User: The target is the bacterial phosphoribosylformylglycinamidine synthase subunit PurS.

Target sequence: MARVVVDVMLKPEILDPQGQAVANALPRLGVSGVESVRIGKRIEIDFAGDADLDRAREIADKLLANPVIEDFTVRVSDGDA

Starting nanobody, numbered sequentially along the chain: QVQLVESGGGLVQAGGSLKVSCAASGRTIKYMALAWFRQAPGKEREFVSGILFGGFAEYADSVKGRFTISRDNTKNTVSLQMDSLKPEDTAVYYCAAAREYYKDMSPEENYDYWGQGTQVTVSS

The two are predicted to dock like this:
Amino acid sequence: MARVVVDVMLKPEILDPQGQAVANALPRLGVSGVESVRIGKRIEIDFAGDADLDRAREIADKLLANPVIEDFTVRVSDGDA
Amino acid sequence: QVQLVESGGGLVQAGGSLKVSCAASGRTIKYMALAWFRQAPGKEREFVSGILFGGFAEYADSVKGRFTISRDNTKNTVSLQMDSLKPEDTAVYYCAAAREYYKDMSPEENYDYWGQGTQVTVSS
Repeated sequence: MARVVVDVMLKPEILDPQGQAVANALPRLGVSGVESVRIGKRIEIDFAGDADLDRAREIADKLLANPVIEDFTVRVSDGDA
Repeated sequence: QVQLVESGGGLVQAGGSLKVSCAASGRTIKYMALAWFRQAPGKEREFVSGILFGGFAEYADSVKGRFTISRDNTKNTVSLQMDSLKPEDTAVYYCAAAREYYKDMSPEENYDYWGQGTQVTVSS
């Protein structure tokens, strides 16, 4: 069994309303010093055999990320194996 | 946790060929993106070539058509075949490895592990 992790984040130049709302709420909770919050998706893909990073990249590119506004990265969950 | 050791550097005349190799230990490079960077005296380290897990390779414009990157996951090595060498190719060549796929292979900050370098000198 091998797990591939795909992280999807908005590109830096794209406004993140959810992250902004979180950041704006932090002072009421007594949290200071936070300049920004950005929120993304972590997708876990489990392969029966060896990790197929090319397949995972294809899935991310076609189905998981909007290439106009988002970036993604792909790694093996136990990237040390 | 991954140690990278370059070898194969040396002195070669312009127009000649040289192959540098990078052996990894500690972990398999099977799931890693691999790259060669180089640094000439007094210059910033620059991207030379990279190769993804599935064998897709990229090259800096200055080396396209002359250099060939390859990987051997069984031997846990990455190699750079350098043909038609020029004096401006003289540099310390560094092997690098990344645990994550990044669309752009050229930024140094994308790489988690680095070798100590091997000197390549191209005489005129």

Model: Every structure and binding effect here is a computed estimate, and none is a measurement.

User: Is the binder worse after E100Y/Y101M?

Model: Yes, it is predicted to bind worse. Both swaps lie in the CDR3 loop. Neither this variant nor the starting design settles into a reliable pose, so contacts cannot explain the drop. The starting design remains the parent sequence.

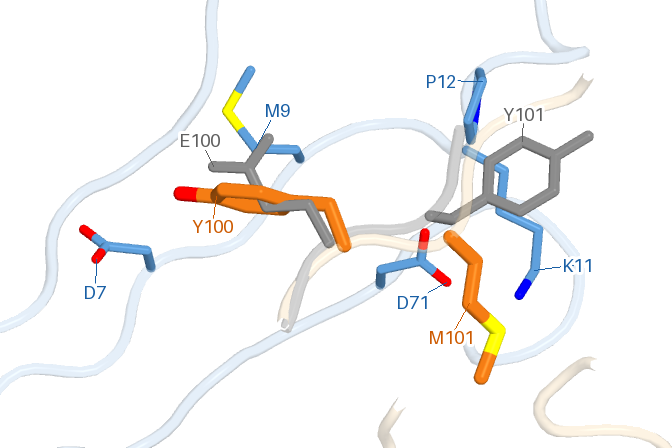
E100Y/Y101M near target Met9, Lys11 and Asp71, with the old binder overlaid on the new pose, old side chains gray, new ones orange and target residues blue. In every panel, a dashed line is a polar contact in that particular model; only those that persist from model to model count as bonds in the text.

User: Is T28S a gain or a loss?

Model: Seemingly neither; predicted binding is about the same. Removing a methyl group from this CDR1 residue leaves the binder's placement uncertain, and the swap is not kept.

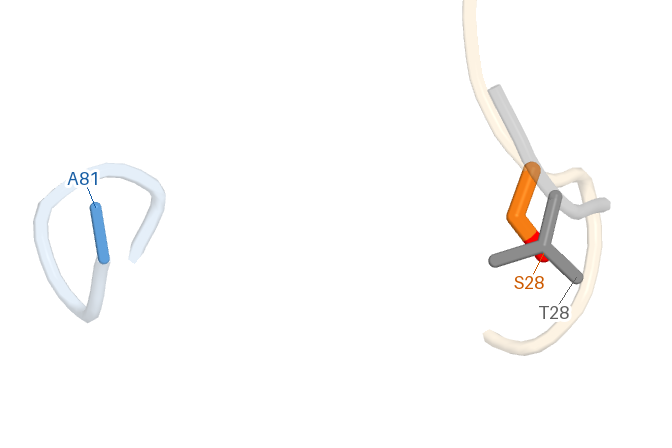
T28S with target Ala81.

User: Does F53Q/F56I cost us any binding?

Model: No, it brings a large predicted gain, and a well-defined pose appears. In CDR2, binder Gln53 hydrogen-bonds to the backbone of target Ala51 and Leu53, while its own backbone bonds to target Asp54. Binder Ile56 rests against that same aspartate. An amide can satisfy exposed backbone groups as phenylalanine cannot, which may help, though either swap could be responsible. This becomes the parent sequence.

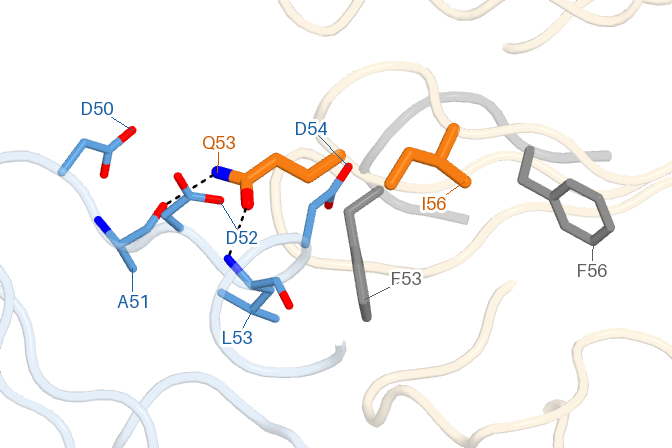
F53Q/F56I beside target Ala51, Leu53 and Asp54.

User: How does binding shift, if at all, with Y31F/Y102F?

Model: It shifts sharply downward in the prediction, and the pose becomes unreliable. In the parent sequence, CDR1's Tyr31 hydrogen-bonds to target Asp50 and packs against Asp50, Ala51, Leu53 and Val76. Binder Tyr102 touches target Thr73 and bonds through its backbone to target Arg57. Both swaps remove a hydroxyl. Losing the Asp50 bond is a plausible cause, but the pair does not isolate it.

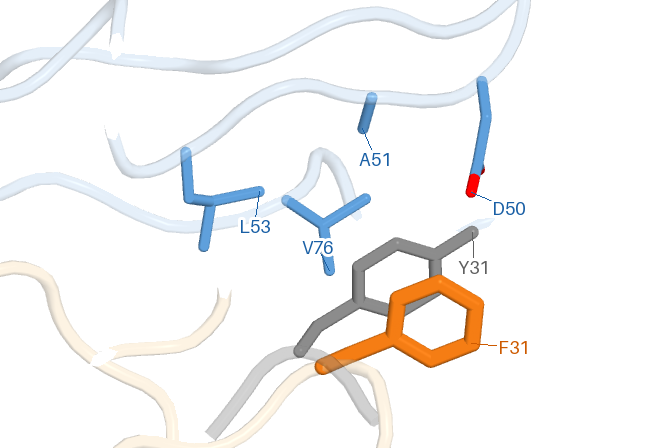
Y31F overlaid on the parent pose, with target Asp50, Ala51, Leu53 and Val76.

User: Does I56V/R99D make a worse binder than the parent sequence?

Model: Yes, a far worse one by prediction, with no dependable pose. Valine shortens the side chain that leans on target Asp54. Binder Arg99 only grazes target Val74 and Arg75, so its contacts explain little. Reversing its charge might disturb CDR3 or disfavor an acidic target surface.

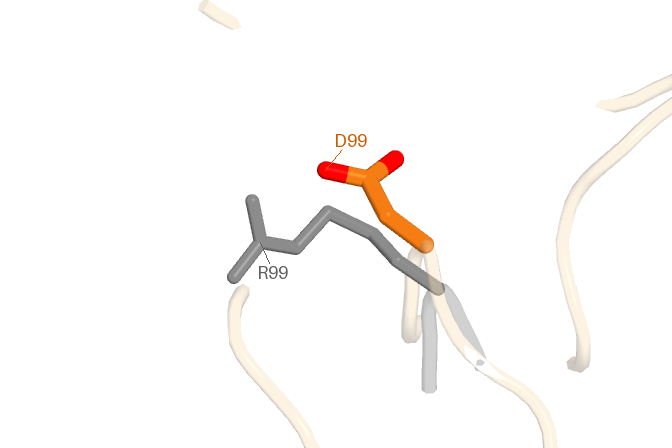
R99D, with no target residue close enough to draw.

User: Would you call Y31G/Y101L a gain or a loss?

Model: Seemingly a heavy loss, and the predicted pose dissolves. Glycine removes both the ring and the hydroxyl of binder Tyr31. Leucine replaces binder Tyr101, which packs on target Leu53, Arg57 and Val74 and forms a backbone-to-backbone hydrogen bond with Val74. With both sites altered, the blame cannot be divided.

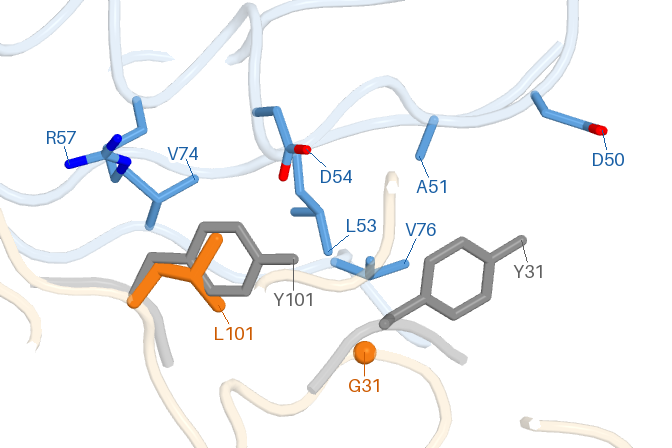
Y31G/Y101L with target Asp50, Leu53, Arg57 and Val74.

User: Does Y101R cost us anything?

Model: Yes, much of the predicted binding is lost, along with any clear placement. Arginine would bring a positive charge next to target Arg57 and the nonpolar Leu53 and Val74. That patch probably suits an uncharged side chain better.

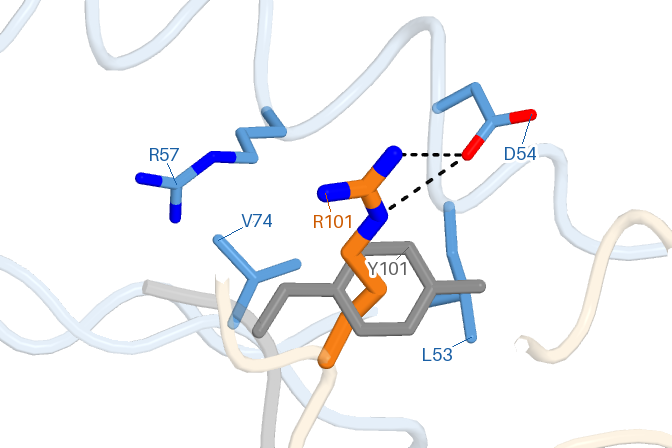
Y101R with target Leu53, Arg57 and Val74.

User: Which way does binding move with K30F/Y102W?

Model: Downward, the prediction says, although the pose survives. Binder Lys30 loses its salt bridge to target Asp50, and Phe30 finds no lasting contact. Neighboring Tyr31 also loses its hydrogen bond and packing with Asp50. Binder Trp102 keeps the tyrosine's contacts with target Arg57 and Thr73, so the lost hold on Asp50 is the likelier cause. The parent sequence stays.

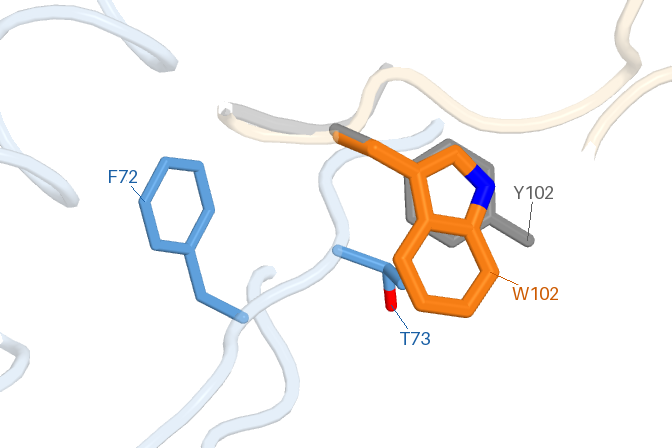
Y102W with target Phe72 and Thr73.

User: Is the binder worse after Y31I?

Model: Yes, it is predicted to bind far worse, with no trustworthy pose. This swap isolates binder position 31. Isoleucine is hydrophobic, but it lacks the ring that spreads over target Ala51, Leu53 and Val76 and cannot bond to Asp50 through its side chain. Together with the phenylalanine and glycine variants, this suggests the site wants tyrosine's ring and hydroxyl.

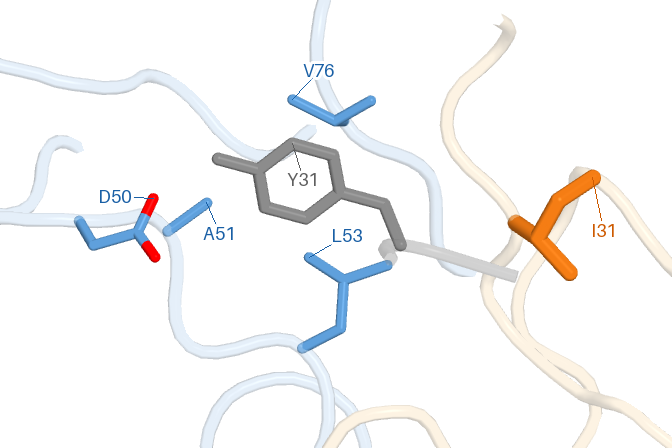
Y31I overlaid on the parent pose, with target Asp50, Ala51, Leu53 and Val76.

User: Is Y101N/Y102E a gain or a loss, in your view?

Model: Seemingly a large loss, with the modelled pose now uncertain. Two binder rings that lie against target Leu53, Arg57, Thr73 and Val74 give way to smaller polar groups. The backbone bonds remain chemically possible, but they may need side-chain packing to hold them in place.

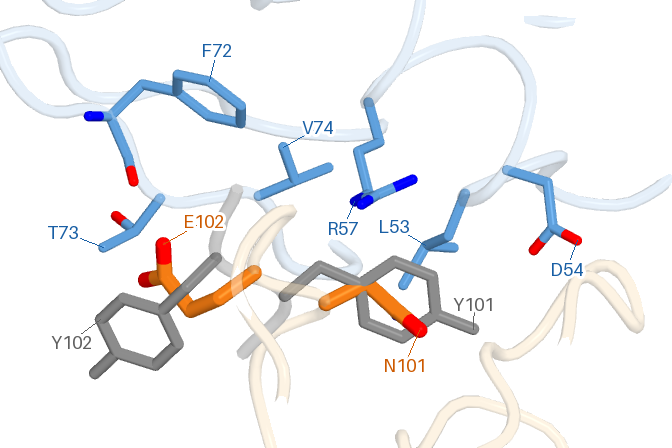
Y101N/Y102E overlaid on the parent pose, with target Leu53, Arg57, Thr73 and Val74.

User: Do we pay anything for Q53Y/K103Y?

Model: Yes, predicted binding falls steeply and no firm pose remains. The binder gives up Gln53's amide, which bonds to the backbone of target Ala51 and Leu53. It also gives up CDR3's Lys103, which forms a salt bridge with target Asp61, packs on Phe72 and bonds through its backbone to Arg57. Either loss might be enough.

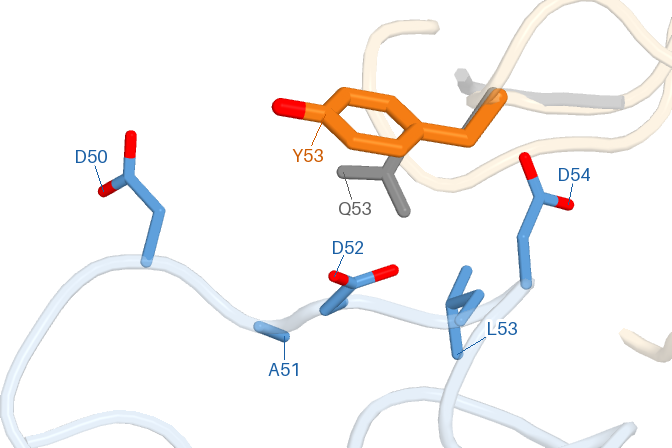
Q53Y with target Ala51, Leu53 and Asp54.

User: How does binding shift with Y102W/K103F?

Model: It shifts far downward in the prediction, again without a settled pose. Binder Trp102 keeps its contacts when paired with K30F, so suspicion falls on Phe103, which cannot replace lysine's salt bridge to target Asp61.

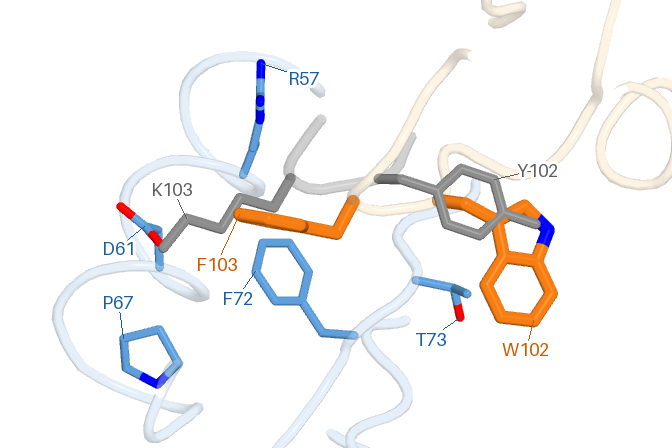
Y102W/K103F with target Arg57, Asp61, Phe72 and Thr73.

User: Is the binder worse after K103R?

Model: No, it is predicted to bind better. Binder Arg103 retains the Asp61 salt bridge, the Phe72 packing and the backbone bond to Arg57 on the target. It adds a salt bridge to Asp71, packing on Pro67 and a hydrogen bond to the Glu70 backbone. Its broad guanidinium group reaches more partners than lysine's amine, apparently outweighing the like charge of nearby target Lys11. This is the new parent sequence.

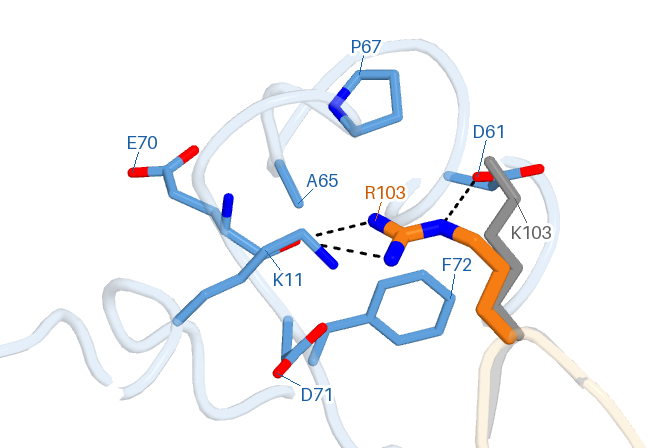
K103R with target Lys11, Asp61, Pro67, Glu70, Asp71 and Phe72.

User: With Arg103 in place, is Y101R a gain or a loss?

Model: Seemingly a large loss once more, and the predicted pose is unreliable. The improvement at binder position 103 does not rescue it, presumably because the new charge still faces target Arg57 and its nonpolar neighbors.

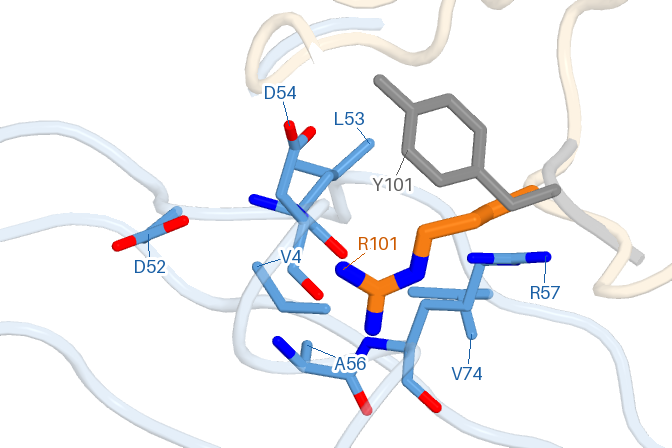
Y101R overlaid on the parent pose, with target Leu53, Arg57 and Val74.

User: Does E100L/Y101V cost us any binding?

Model: No, it gains predicted binding. Binder Leu100 still packs on target Thr73 and Arg75, despite giving up glutamate's salt bridge to Arg75. Binder Val101 no longer reaches target Leu53, but keeps the packing on Arg57 and Val74 and the backbone bond with Val74. Elsewhere, binder Gln53 now packs on target Leu53, Ile56 gains a backbone bond to target Asp54, and Arg103 packs on target Asp61.

Valine favors an extended backbone, which may suit pairing with the target's strand, and its small size may let CDR2 settle closer. Neither swap is tested alone, so both carry into the parent sequence with shared credit.

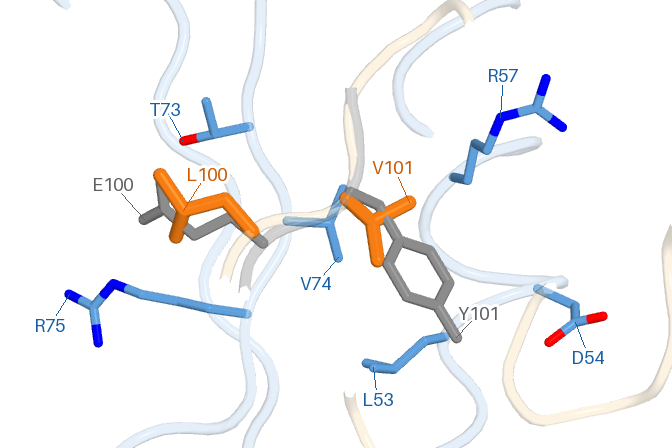
E100L/Y101V with target Arg57, Thr73, Val74 and Arg75.

User: What happens to binding with L100H/R103Y?

Model: It shifts steeply downward in the prediction, and the pose loses definition. Histidine replaces the leucine lying on target Thr73 and Arg75, while tyrosine removes the salt bridges to target Asp61 and Asp71. Every variant with an aromatic residue at binder position 103 fares badly, which points to the missing charge, though each also carries another swap.

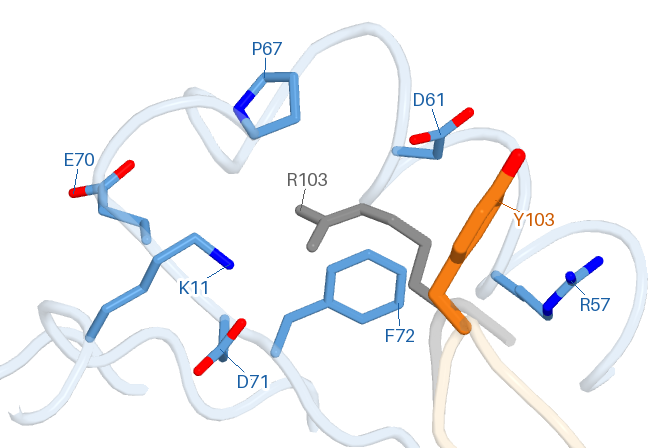
R103Y with target Asp61, Pro67, Asp71 and Phe72.

User: Which design is best overall?

Model: The one carrying F53Q/F56I/E100L/Y101V/K103R. It is predicted to bind far better than the starting design, with a confidently modelled interface.

Final sequence: QVQLVESGGGLVQAGGSLKVSCAASGRTIKYMALAWFRQAPGKEREFVSGILQGGIAEYADSVKGRFTISRDNTKNTVSLQMDSLKPEDTAVYYCAAARLVYRDMSPEENYDYWGQGTQVTVSS

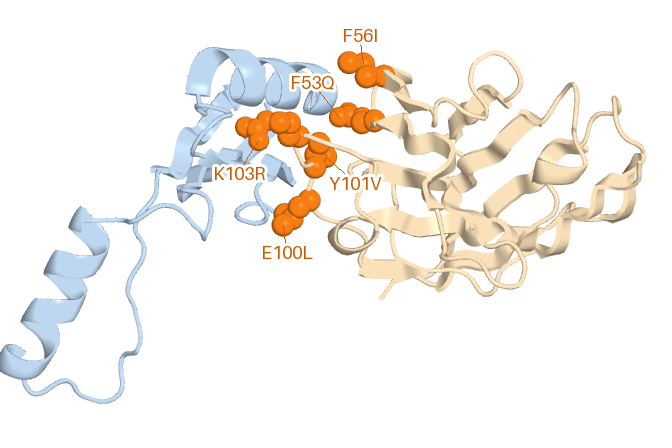
The final complex, with the target pale blue, the binder pale orange and the side chains that differ from the start as orange spheres.

User: What does this target want from a binder?

Model: The predictions favor a hold shared across all three binding loops. In CDR1, they favor a positive Lys30 beside target Asp50, and Tyr31 bonding to that aspartate while covering Ala51, Leu53 and Val76.

In CDR2, they favor Gln53's amide against the target backbone and Ile56 against target Asp54, which also takes backbone hydrogen bonds from binder residues 53 to 56. Binder Leu52 and Glu58 meet target Arg57 through packing and a salt bridge, though neither is varied here.

In CDR3, they favor nonpolar Leu100 and Val101 along the target strand from Thr73 to Arg75, an aromatic residue at 102, and a positive charge at 103, preferably arginine, reaching target Asp61 and Asp71.

They disfavor replacing binder Tyr31 or putting arginine at 101. Less certainly, since these come only in paired swaps, they disfavor aromatics at 30, 53 or 103, small polar residues at 101 and 102, and I56V combined with R99D.